User: This site poses a mixed chemical problem. Greasy and aromatic surface sits right beside positively and negatively charged side chains, so a binder has to bury the one while answering the charges of the other. The target is a DUF4327 family protein from Anthocerotibacteraceae, and the binder is a nanobody. Here are the sequences I'm starting from.
Target: MIQAVRFTLAEISNEARHFVERGRVARHQPLVMLAPFYSAAEWSGITQELICHDFCLHDPVCDLVAQEDWPND
Starting nanobody: QVQLQESGGGLVQPGGSLRLSCAASGRTDNTIASSWFRQAPGKEREFVATAFADSGATFYADSVQGRFTVSRDNAKNTVYLQMNSLKPEDTAVYYCAIGIRLSGGRRERYWGQGTQVTVSS

The two are predicted to dock like this:
């Protein structure tokens, strides 16, 4: 049994946004670029959460972090 | 500071094999994962493989699954990429990357300088 660390989509988006702001990944790069930053348990949790929300690892980071641009901010 | 040095690149015929090495030095105590990426001329850097430090688990890009094997020697702070059944489309500069957890929980990634792999008849 694989013991995954739980992530919510919001947590993943916030982490990705911080990596983008710090210049560690670019908005156009695929989500799989995040893999080196996480342990196996964390990466398993991240990928499970992404799949549950219809993201795939080939999707660009901007698809995930674009939710930060919602109205009412 | 972390320094990464790749080696083992070269010219090889289609169907051939190469083994890349990436030696890490400096502040490597809290290594999370060791990864390989590659970049062909005029293309974006793309993910190849990751060896996770916590379990020895691995993760591969679809394009290399079954042909490439990533492994880690923790005693030497070295990650390897065994590349078999090489194809011309594997031609690229291969970069090693290491993810490290810093104090305060921050995550950083460091890149090597790259090693050229050319697959040509």
């Amino acid at each position: 049994m694989i013991q995954a660390v739980r992530f919510t989509l919001a947590e993943i988006s916030n982490e990705a946004r911080h990596f983008v702001e710090r210049g560690r990944v670019a908005r156009h790069q695929p989500l799989v670029m995040l893999a080196p930053f996480y342990s196996a348990a964390e990466w398993s949790g991240i990928t499970q959460e992404l799949i549950c929300h219809d993201f795939c690892l080939h999707d660009p980071v901007c698809d995930l972090v674009a939710q930060e641009d919602w109205p009412n901010d | 500071q972390v320094q990464l040095q790749e080696s083992g690149g070269g010219l090889v015929q289609p169907g051939g094999s190469l083994r890349l090495s990436c030696a890490a030095s400096g502040r490597t105590d809290n290594t999370i994962a060791s990864s390989w990426f590659r970049q062909a001329p005029g293309k974006e850097r793309e993910f190849v493989a990751t060896a996770f430090a916590d379990s020895g688990a691995t993760f591969y890009a679809d394009s290399v699954q079954g042909r490439f094997t990533v492994s880690r020697d923790n005693a030497k702070n070295t990650v390897y990429l065994q590349m078999n059944s090489l194809k011309p489309e594997d031609t690229a500069v291969y970069y090693c990357a290491i993810g490290i957890r810093l104090s305060g929980g921050r995550r950083e990634r460091y890149w090597g300088q790259g090693t050229q792999v050319t697959v040509s008849s």
How should I think about the site, and how far can I trust what you tell me about each mutation?

Expert: The target's Val32, Met33, Pro36, Phe37 and Trp43 offer hydrophobic surface. Around them lie its basic Arg22 and Arg24 and its acidic Glu15 and Glu42. Every structure and every gain, loss or tie discussed here is a computed estimate, not a measurement. Residues are numbered straight along each chain, not by an antibody scheme. A mutation joins the working design only if it is predicted to improve binding.

User: First round: Phe52 to Leu, in CDR2. Is it harmful or helpful?

Expert: Harmful, and by a large margin, according to the prediction. The working design keeps Phe52, whose ring lies against the target's Tyr38, Ser39, Ala40 and Trp43. With Leu, the model can't settle on a reliable placement, so none of those contacts can be counted on. A likely reason is that the smaller, non-aromatic side chain covers this patch less well.

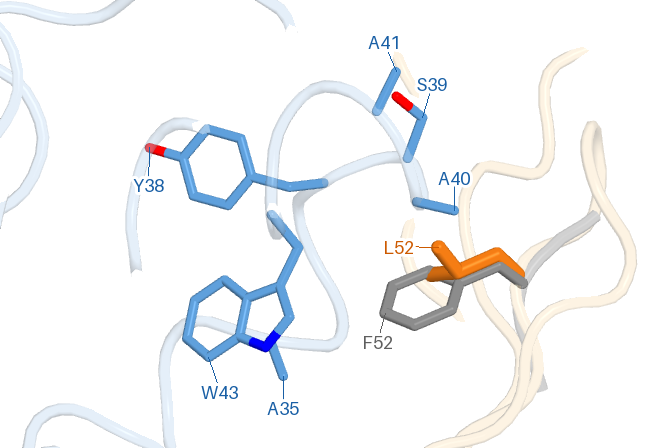
Phe52 to Leu laid onto the earlier design's pose, with the old side chain in gray, the new one in orange and the target's Tyr38, Ala40 and Trp43 among the residues in blue. Each close-up shows one of several predicted models, with close polar atoms joined by dashes; the text counts only contacts that most of the models share.

User: Next, Arg106 to Tyr in CDR3. How does that variant bind compared with the working design?

Expert: It is predicted to bind about equally well, so the mutation isn't carried forward. Arg106 sits near the target's Arg22, a pairing of like charges. Tyr removes that repulsion but makes only slight contact with Arg22. Small new contacts appear elsewhere, from the binder's Ser55 to the target's Ile2 and from Glu108 to Arg24. Perhaps the relief is small because this side chain contributes little either way.

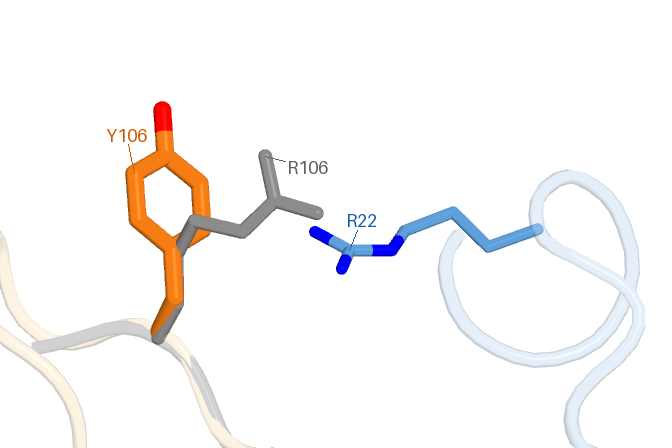
Arg106 to Tyr beside the target's Arg22.

User: Back to CDR2 for Phe52 to Tyr. Does it weaken the interaction?

Expert: Yes, the model expects it to weaken binding greatly, and Phe52 stays. The contacts at stake are again those with the target's Tyr38, Ser39, Ala40 and Trp43, and again the variant has no dependable placement. Tyr keeps the aromatic ring, so a ring alone doesn't seem to be enough. The added polar hydroxyl may be unwelcome against this mostly greasy patch.

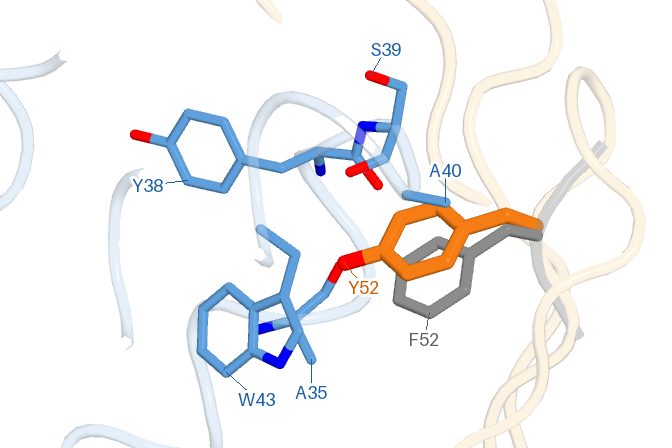
Phe52 to Tyr laid onto the earlier design's pose, near the target's Tyr38, Ala40 and Trp43.

User: Give me a call on Arg109 to Gln, in CDR3: keep, cut or indifferent?

Expert: Cut; binding is predicted to worsen, though not as drastically as with the Phe52 changes. In the working design, the Arg109 side chain hydrogen-bonds to the backbone of the target's Arg24 and rests against Pro36 and Phe37. The model doesn't place Gln with any confidence. Gln is polar too, but it is shorter and uncharged, so it probably can't cover the same ground.

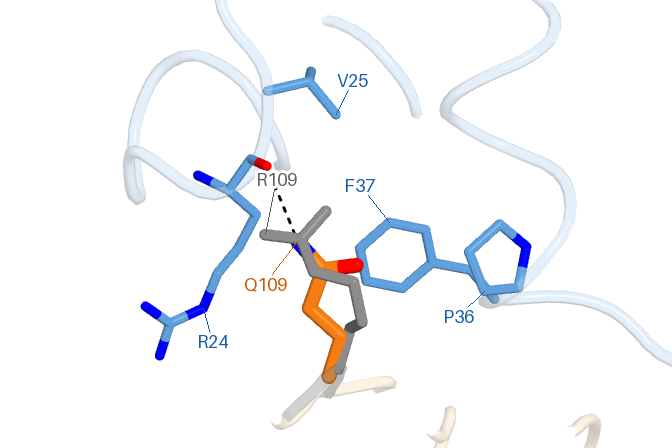
Arg109 to Gln near the target's Arg24, Pro36 and Phe37.

User: Now Gly99 to Met, at the start of CDR3. Which is the stronger binder, the variant or the working design?

Expert: The working design, by a wide predicted margin, so Gly99 remains. Gly99 has only a glancing contact with the target's Pro36, so little direct binding is there to lose. Met adds a long side chain where there was none, and the modelled placement becomes unreliable. Crowding is the plausible explanation.

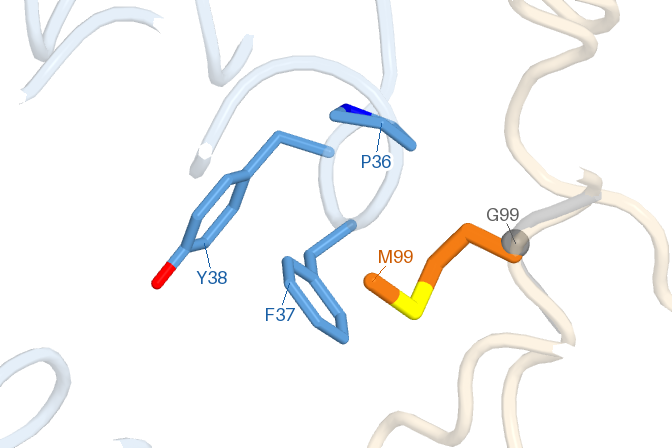
Gly99 to Met laid onto the earlier design's pose, near the target's Pro36, Phe37 and Tyr38.

User: What does Leu102 to Tyr, further along CDR3, do to affinity for the target?

Expert: It raises the predicted affinity, and Tyr102 enters the working design. The contacts don't explain why. Neither Leu nor Tyr has a steady contact with the target here, and the only listed change is a loss: the binder's Ile32 no longer touches the target's Ser39. Any benefit must be indirect, and the model doesn't show how it arises.

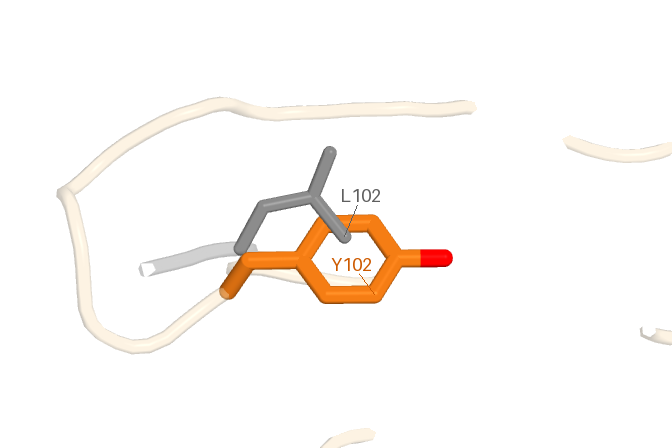
Leu102 to Tyr, with no target residue close enough to be drawn.

User: With Tyr102 in place, take Glu108 to Asp in CDR3. Harmful or helpful?

Expert: Helpful, by the model's estimate, and Asp108 is carried forward. Glu108 forms salt bridges with the target's Arg22 and Arg24. Asp keeps the negative charge on a shorter side chain and is modelled bridging Arg24 alone, while the binder's Arg109 loses its contact with Pro36. On contacts alone this looks like a step back, so the gain is unexplained. What can be said is that the acid's charge, which suits these arginines, is preserved.

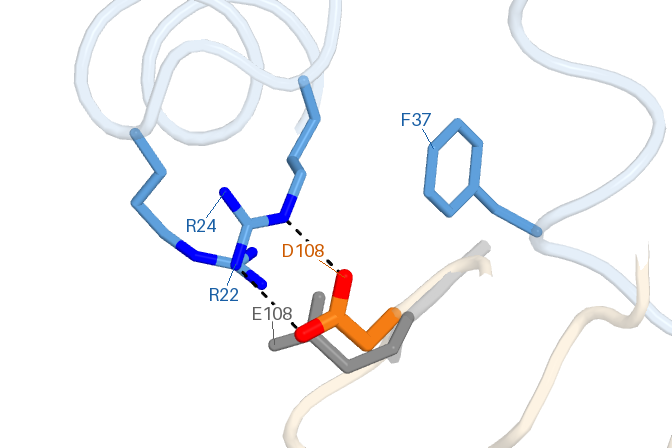
Glu108 to Asp near the target's Arg22, Arg24 and Phe37.

User: Describe how Phe59 to Ile, in CDR2, binds compared with the working design.

Expert: It is predicted to bind more weakly, so Phe59 stays. The Phe ring rests on the target's Val32, Trp43 and Leu57, an entirely hydrophobic group. Ile is hydrophobic as well, but it makes only faint contact with Ala35 and Trp43. The likely problem is size: the smaller side chain doesn't fill the space the ring did.

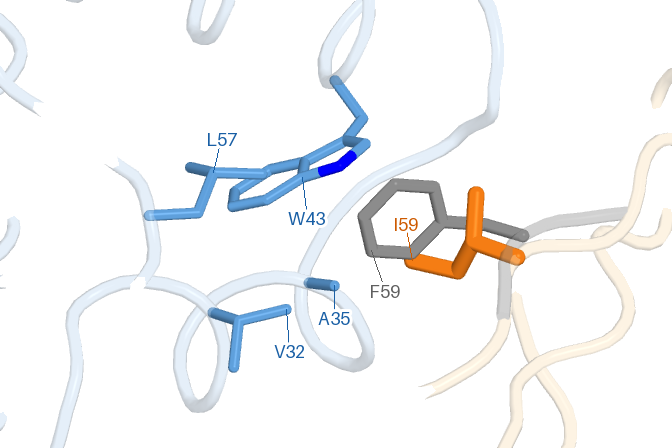
Phe59 to Ile near the target's Val32, Trp43 and Leu57.

User: Does Asp54 to Gly, also in CDR2, weaken the interaction?

Expert: Yes, severely, in the model's view, and Asp54 is retained. Its side chain hydrogen-bonds to the backbone of the target's Ala40 and also touches Ser39 and Ala40. Gly has no side chain to do either job, and its position in the model is uncertain. Losing that hydrogen bond is a reasonable explanation, and Gly may also loosen the loop.

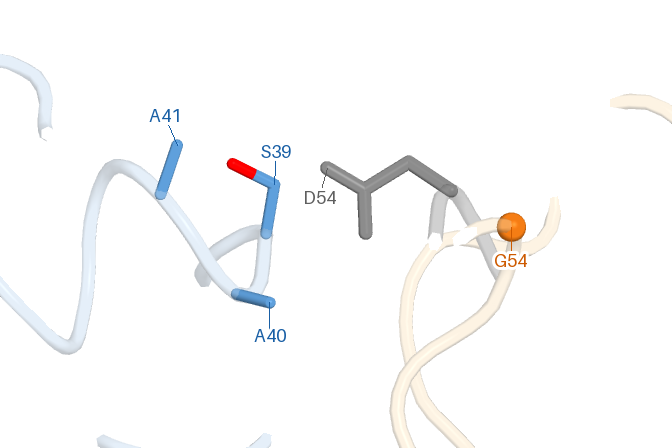
Asp54 to Gly near the target's Ser39, Ala40 and Ala41.

User: One position along, Ser55 to Tyr. Keep, cut or indifferent?

Expert: Keep; binding is predicted to improve greatly, and Tyr55 joins Tyr102 and Asp108 in the working design. Ser55 only grazes the target's Ile2 and Ala40. Tyr lies against Ile2, and its side chain hydrogen-bonds to the backbone of Gln3. The larger side chain probably helps by reaching a stretch of the target that Ser was too short to use, with a ring for the greasy residue and a hydroxyl for the backbone.

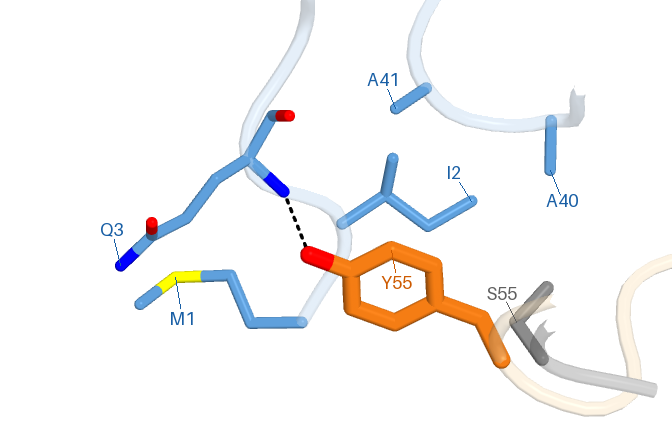
Ser55 to Tyr near the target's Ile2 and Gln3.

User: Then Ala57 to Val, still in CDR2. Which should bind the target more strongly, the variant or the working design?

Expert: The working design, by a large predicted margin, so Ala57 stays. Val does gain contact with the target's Ala40, where Ala57 had only light contact with Ile2 and Ala40, and the binder's Trp111 gains Met33. But the neighbors pay for it: Asp54 loses Ser39 and its hydrogen bond to the backbone of Ala41, and Tyr55 loses Ile2. The extra bulk may be pushing better contacts out of place.

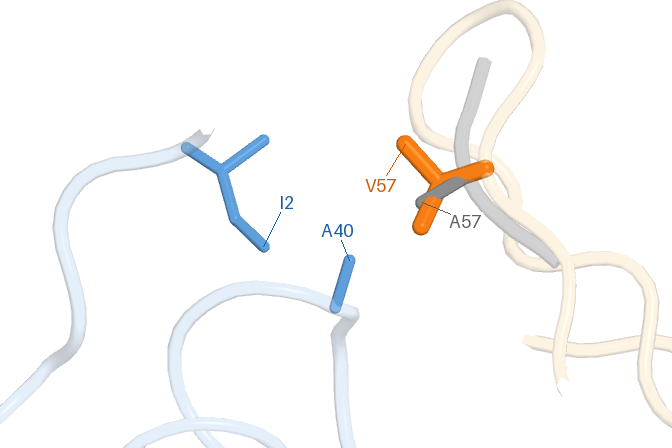
Ala57 to Val near the target's Ile2 and Ala40.

User: What does Arg107 to Phe, in CDR3, do to affinity?

Expert: It lowers the predicted affinity sharply, and Arg107 is kept. That side chain forms salt bridges with the target's Glu15 and Glu42, hydrogen-bonds to the backbone of Phe37, and lies along Phe19, Phe37 and Tyr38. The residue's own backbone also hydrogen-bonds to Arg22. Phe could in principle suit the aromatic neighbors, but it has no charge to offer the two glutamates, which is the likely cost. Its modelled placement is unreliable as well.

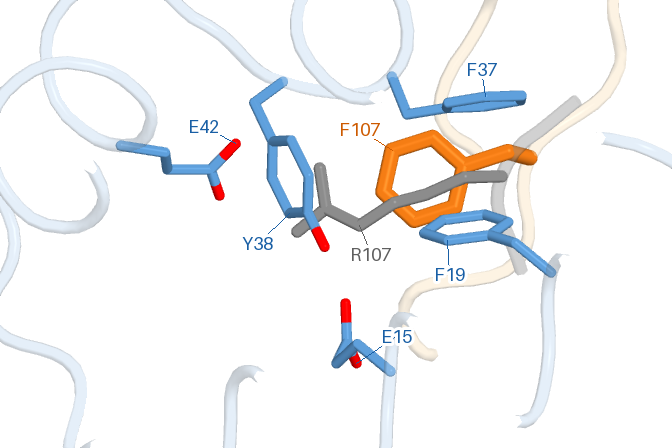
Arg107 to Phe near the target's Glu15, Phe37 and Glu42.

User: The working design has changed since Phe52 to Leu was first tried. Is that mutation harmful or helpful now?

Expert: Still harmful, and still by a large predicted margin. Phe52 holds the same contacts as before, with the target's Tyr38, Ser39, Ala40 and Trp43, and Leu again lacks a trustworthy placement. The three accepted mutations don't appear to compensate for the lost ring.

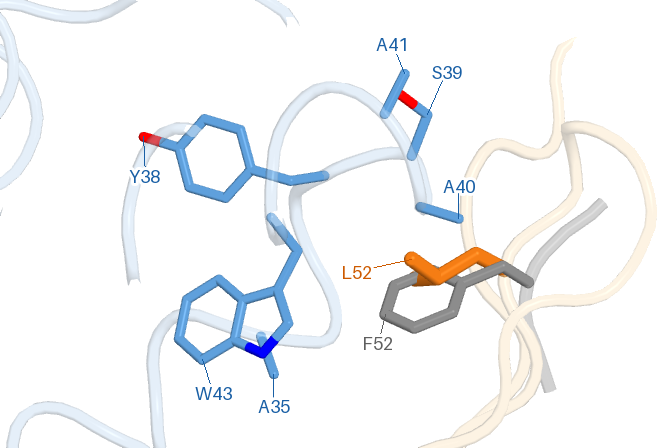
Phe52 to Leu in the updated design, laid onto the earlier design's pose, near the target's Tyr38, Ala40 and Trp43.

User: Over to CDR1: how does the Ser35 to Thr variant bind beside the working design?

Expert: Much more weakly, the model predicts, so Ser35 stays. Ser35 sits against the target's Pro36. Thr keeps the hydroxyl and adds just one methyl group, yet the model loses confidence in where it goes. The inference is that space is tight here, though the contacts alone don't prove it.

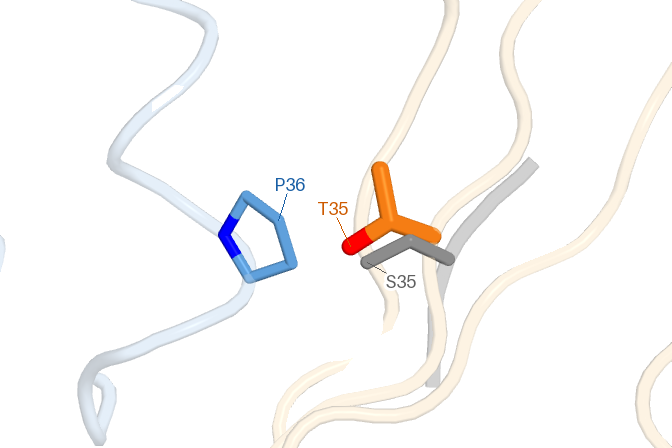
Ser35 to Thr near the target's Pro36.

User: Does Phe52 to Met weaken the interaction?

Expert: Yes, heavily, by prediction, and Phe52 stays once more. Met is hydrophobic and long, but it isn't placed reliably against the target's Tyr38, Ser39, Ala40 and Trp43. Taken with the Leu and Tyr results, this suggests that the patch favors a side chain both aromatic and free of a polar group.

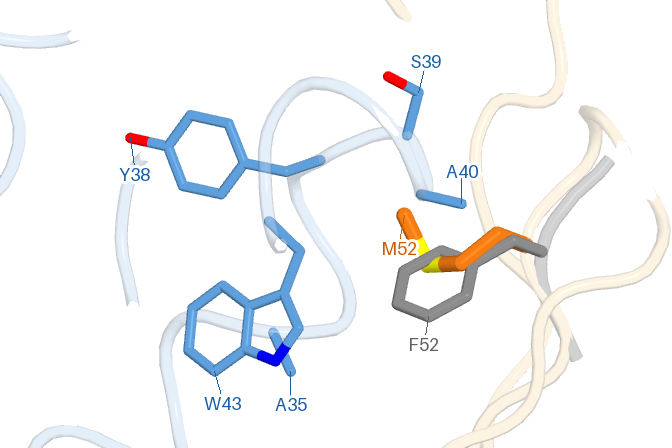
Phe52 to Met laid onto the earlier design's pose, near the target's Tyr38, Ala40 and Trp43.

User: Give me a call on Arg106 to Gln, in CDR3.

Expert: Indifferent; predicted binding is essentially flat, and Arg106 stays. It now lies against the target's Arg22, with Arg24 also nearby, so like charges still meet. Gln removes the charge but keeps only a light touch on Arg22. As with Tyr, easing the repulsion and losing contact may roughly cancel out.

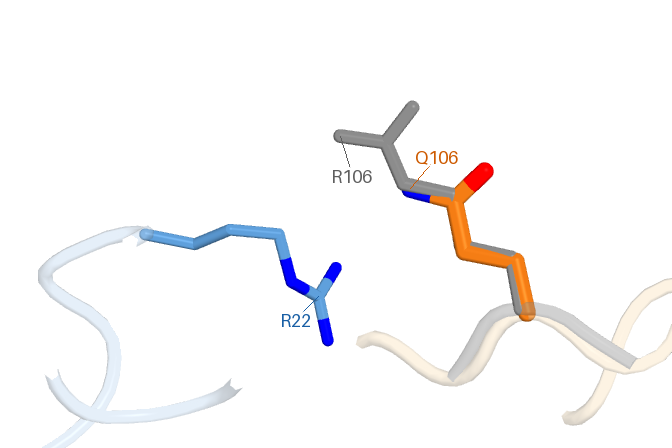
Arg106 to Gln beside the target's Arg22.

User: So which design comes out on top?

Expert: The working design carrying Ser55 to Tyr, Leu102 to Tyr and Glu108 to Asp. It is predicted to bind much more strongly than the starting nanobody, though whether it really binds is unknown. In its final model, Asp108 bridges both Arg22 and Arg24 of the target.
Final nanobody: QVQLQESGGGLVQPGGSLRLSCAASGRTDNTIASSWFRQAPGKEREFVATAFADYGATFYADSVQGRFTVSRDNAKNTVYLQMNSLKPEDTAVYYCAIGIRYSGGRRDRYWGQGTQVTVSS

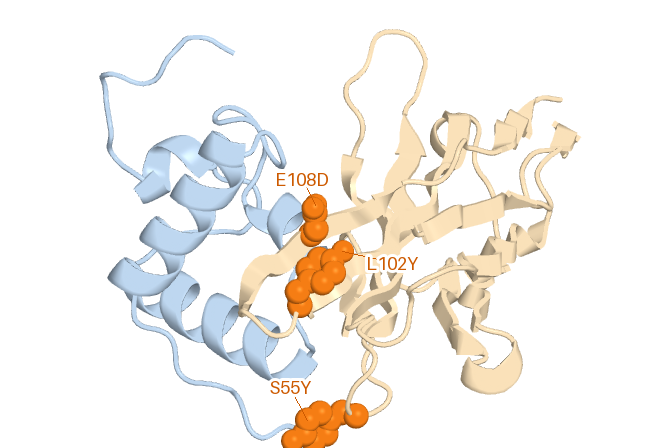
The whole final complex, with the target in pale blue, the binder in pale orange and the side chains that differ from the start as orange spheres.

User: What does this target want from a binder, then?

Expert: The predictions favor these choices:

In CDR2, they favor Phe at 52, since Leu, Met and Tyr all fall well short, and a full aromatic ring at 59 rather than Ile. Asp54 should keep its side chain for the target's backbone around Ala40. At 55, a Tyr that reaches Ile2 and Gln3 is the clearest gain with a visible cause.

In CDR3, Arg107 answers Glu15 and Glu42, and Arg109 holds the backbone of Arg24; neither Phe at 107 nor Gln at 109 is an adequate stand-in. An acid at 108 suits Arg22 and Arg24, with Asp predicted to be better than Glu for reasons the contacts don't reveal. Tyr at 102 is also favored without a visible cause. Position 106 tolerates Arg, Tyr or Gln, so it is a poor place to look for large gains.

Avoid added bulk at Ser35, Ala57 and Gly99. Each was tested with only one replacement, so crowding is a sensible guess, not a settled rule.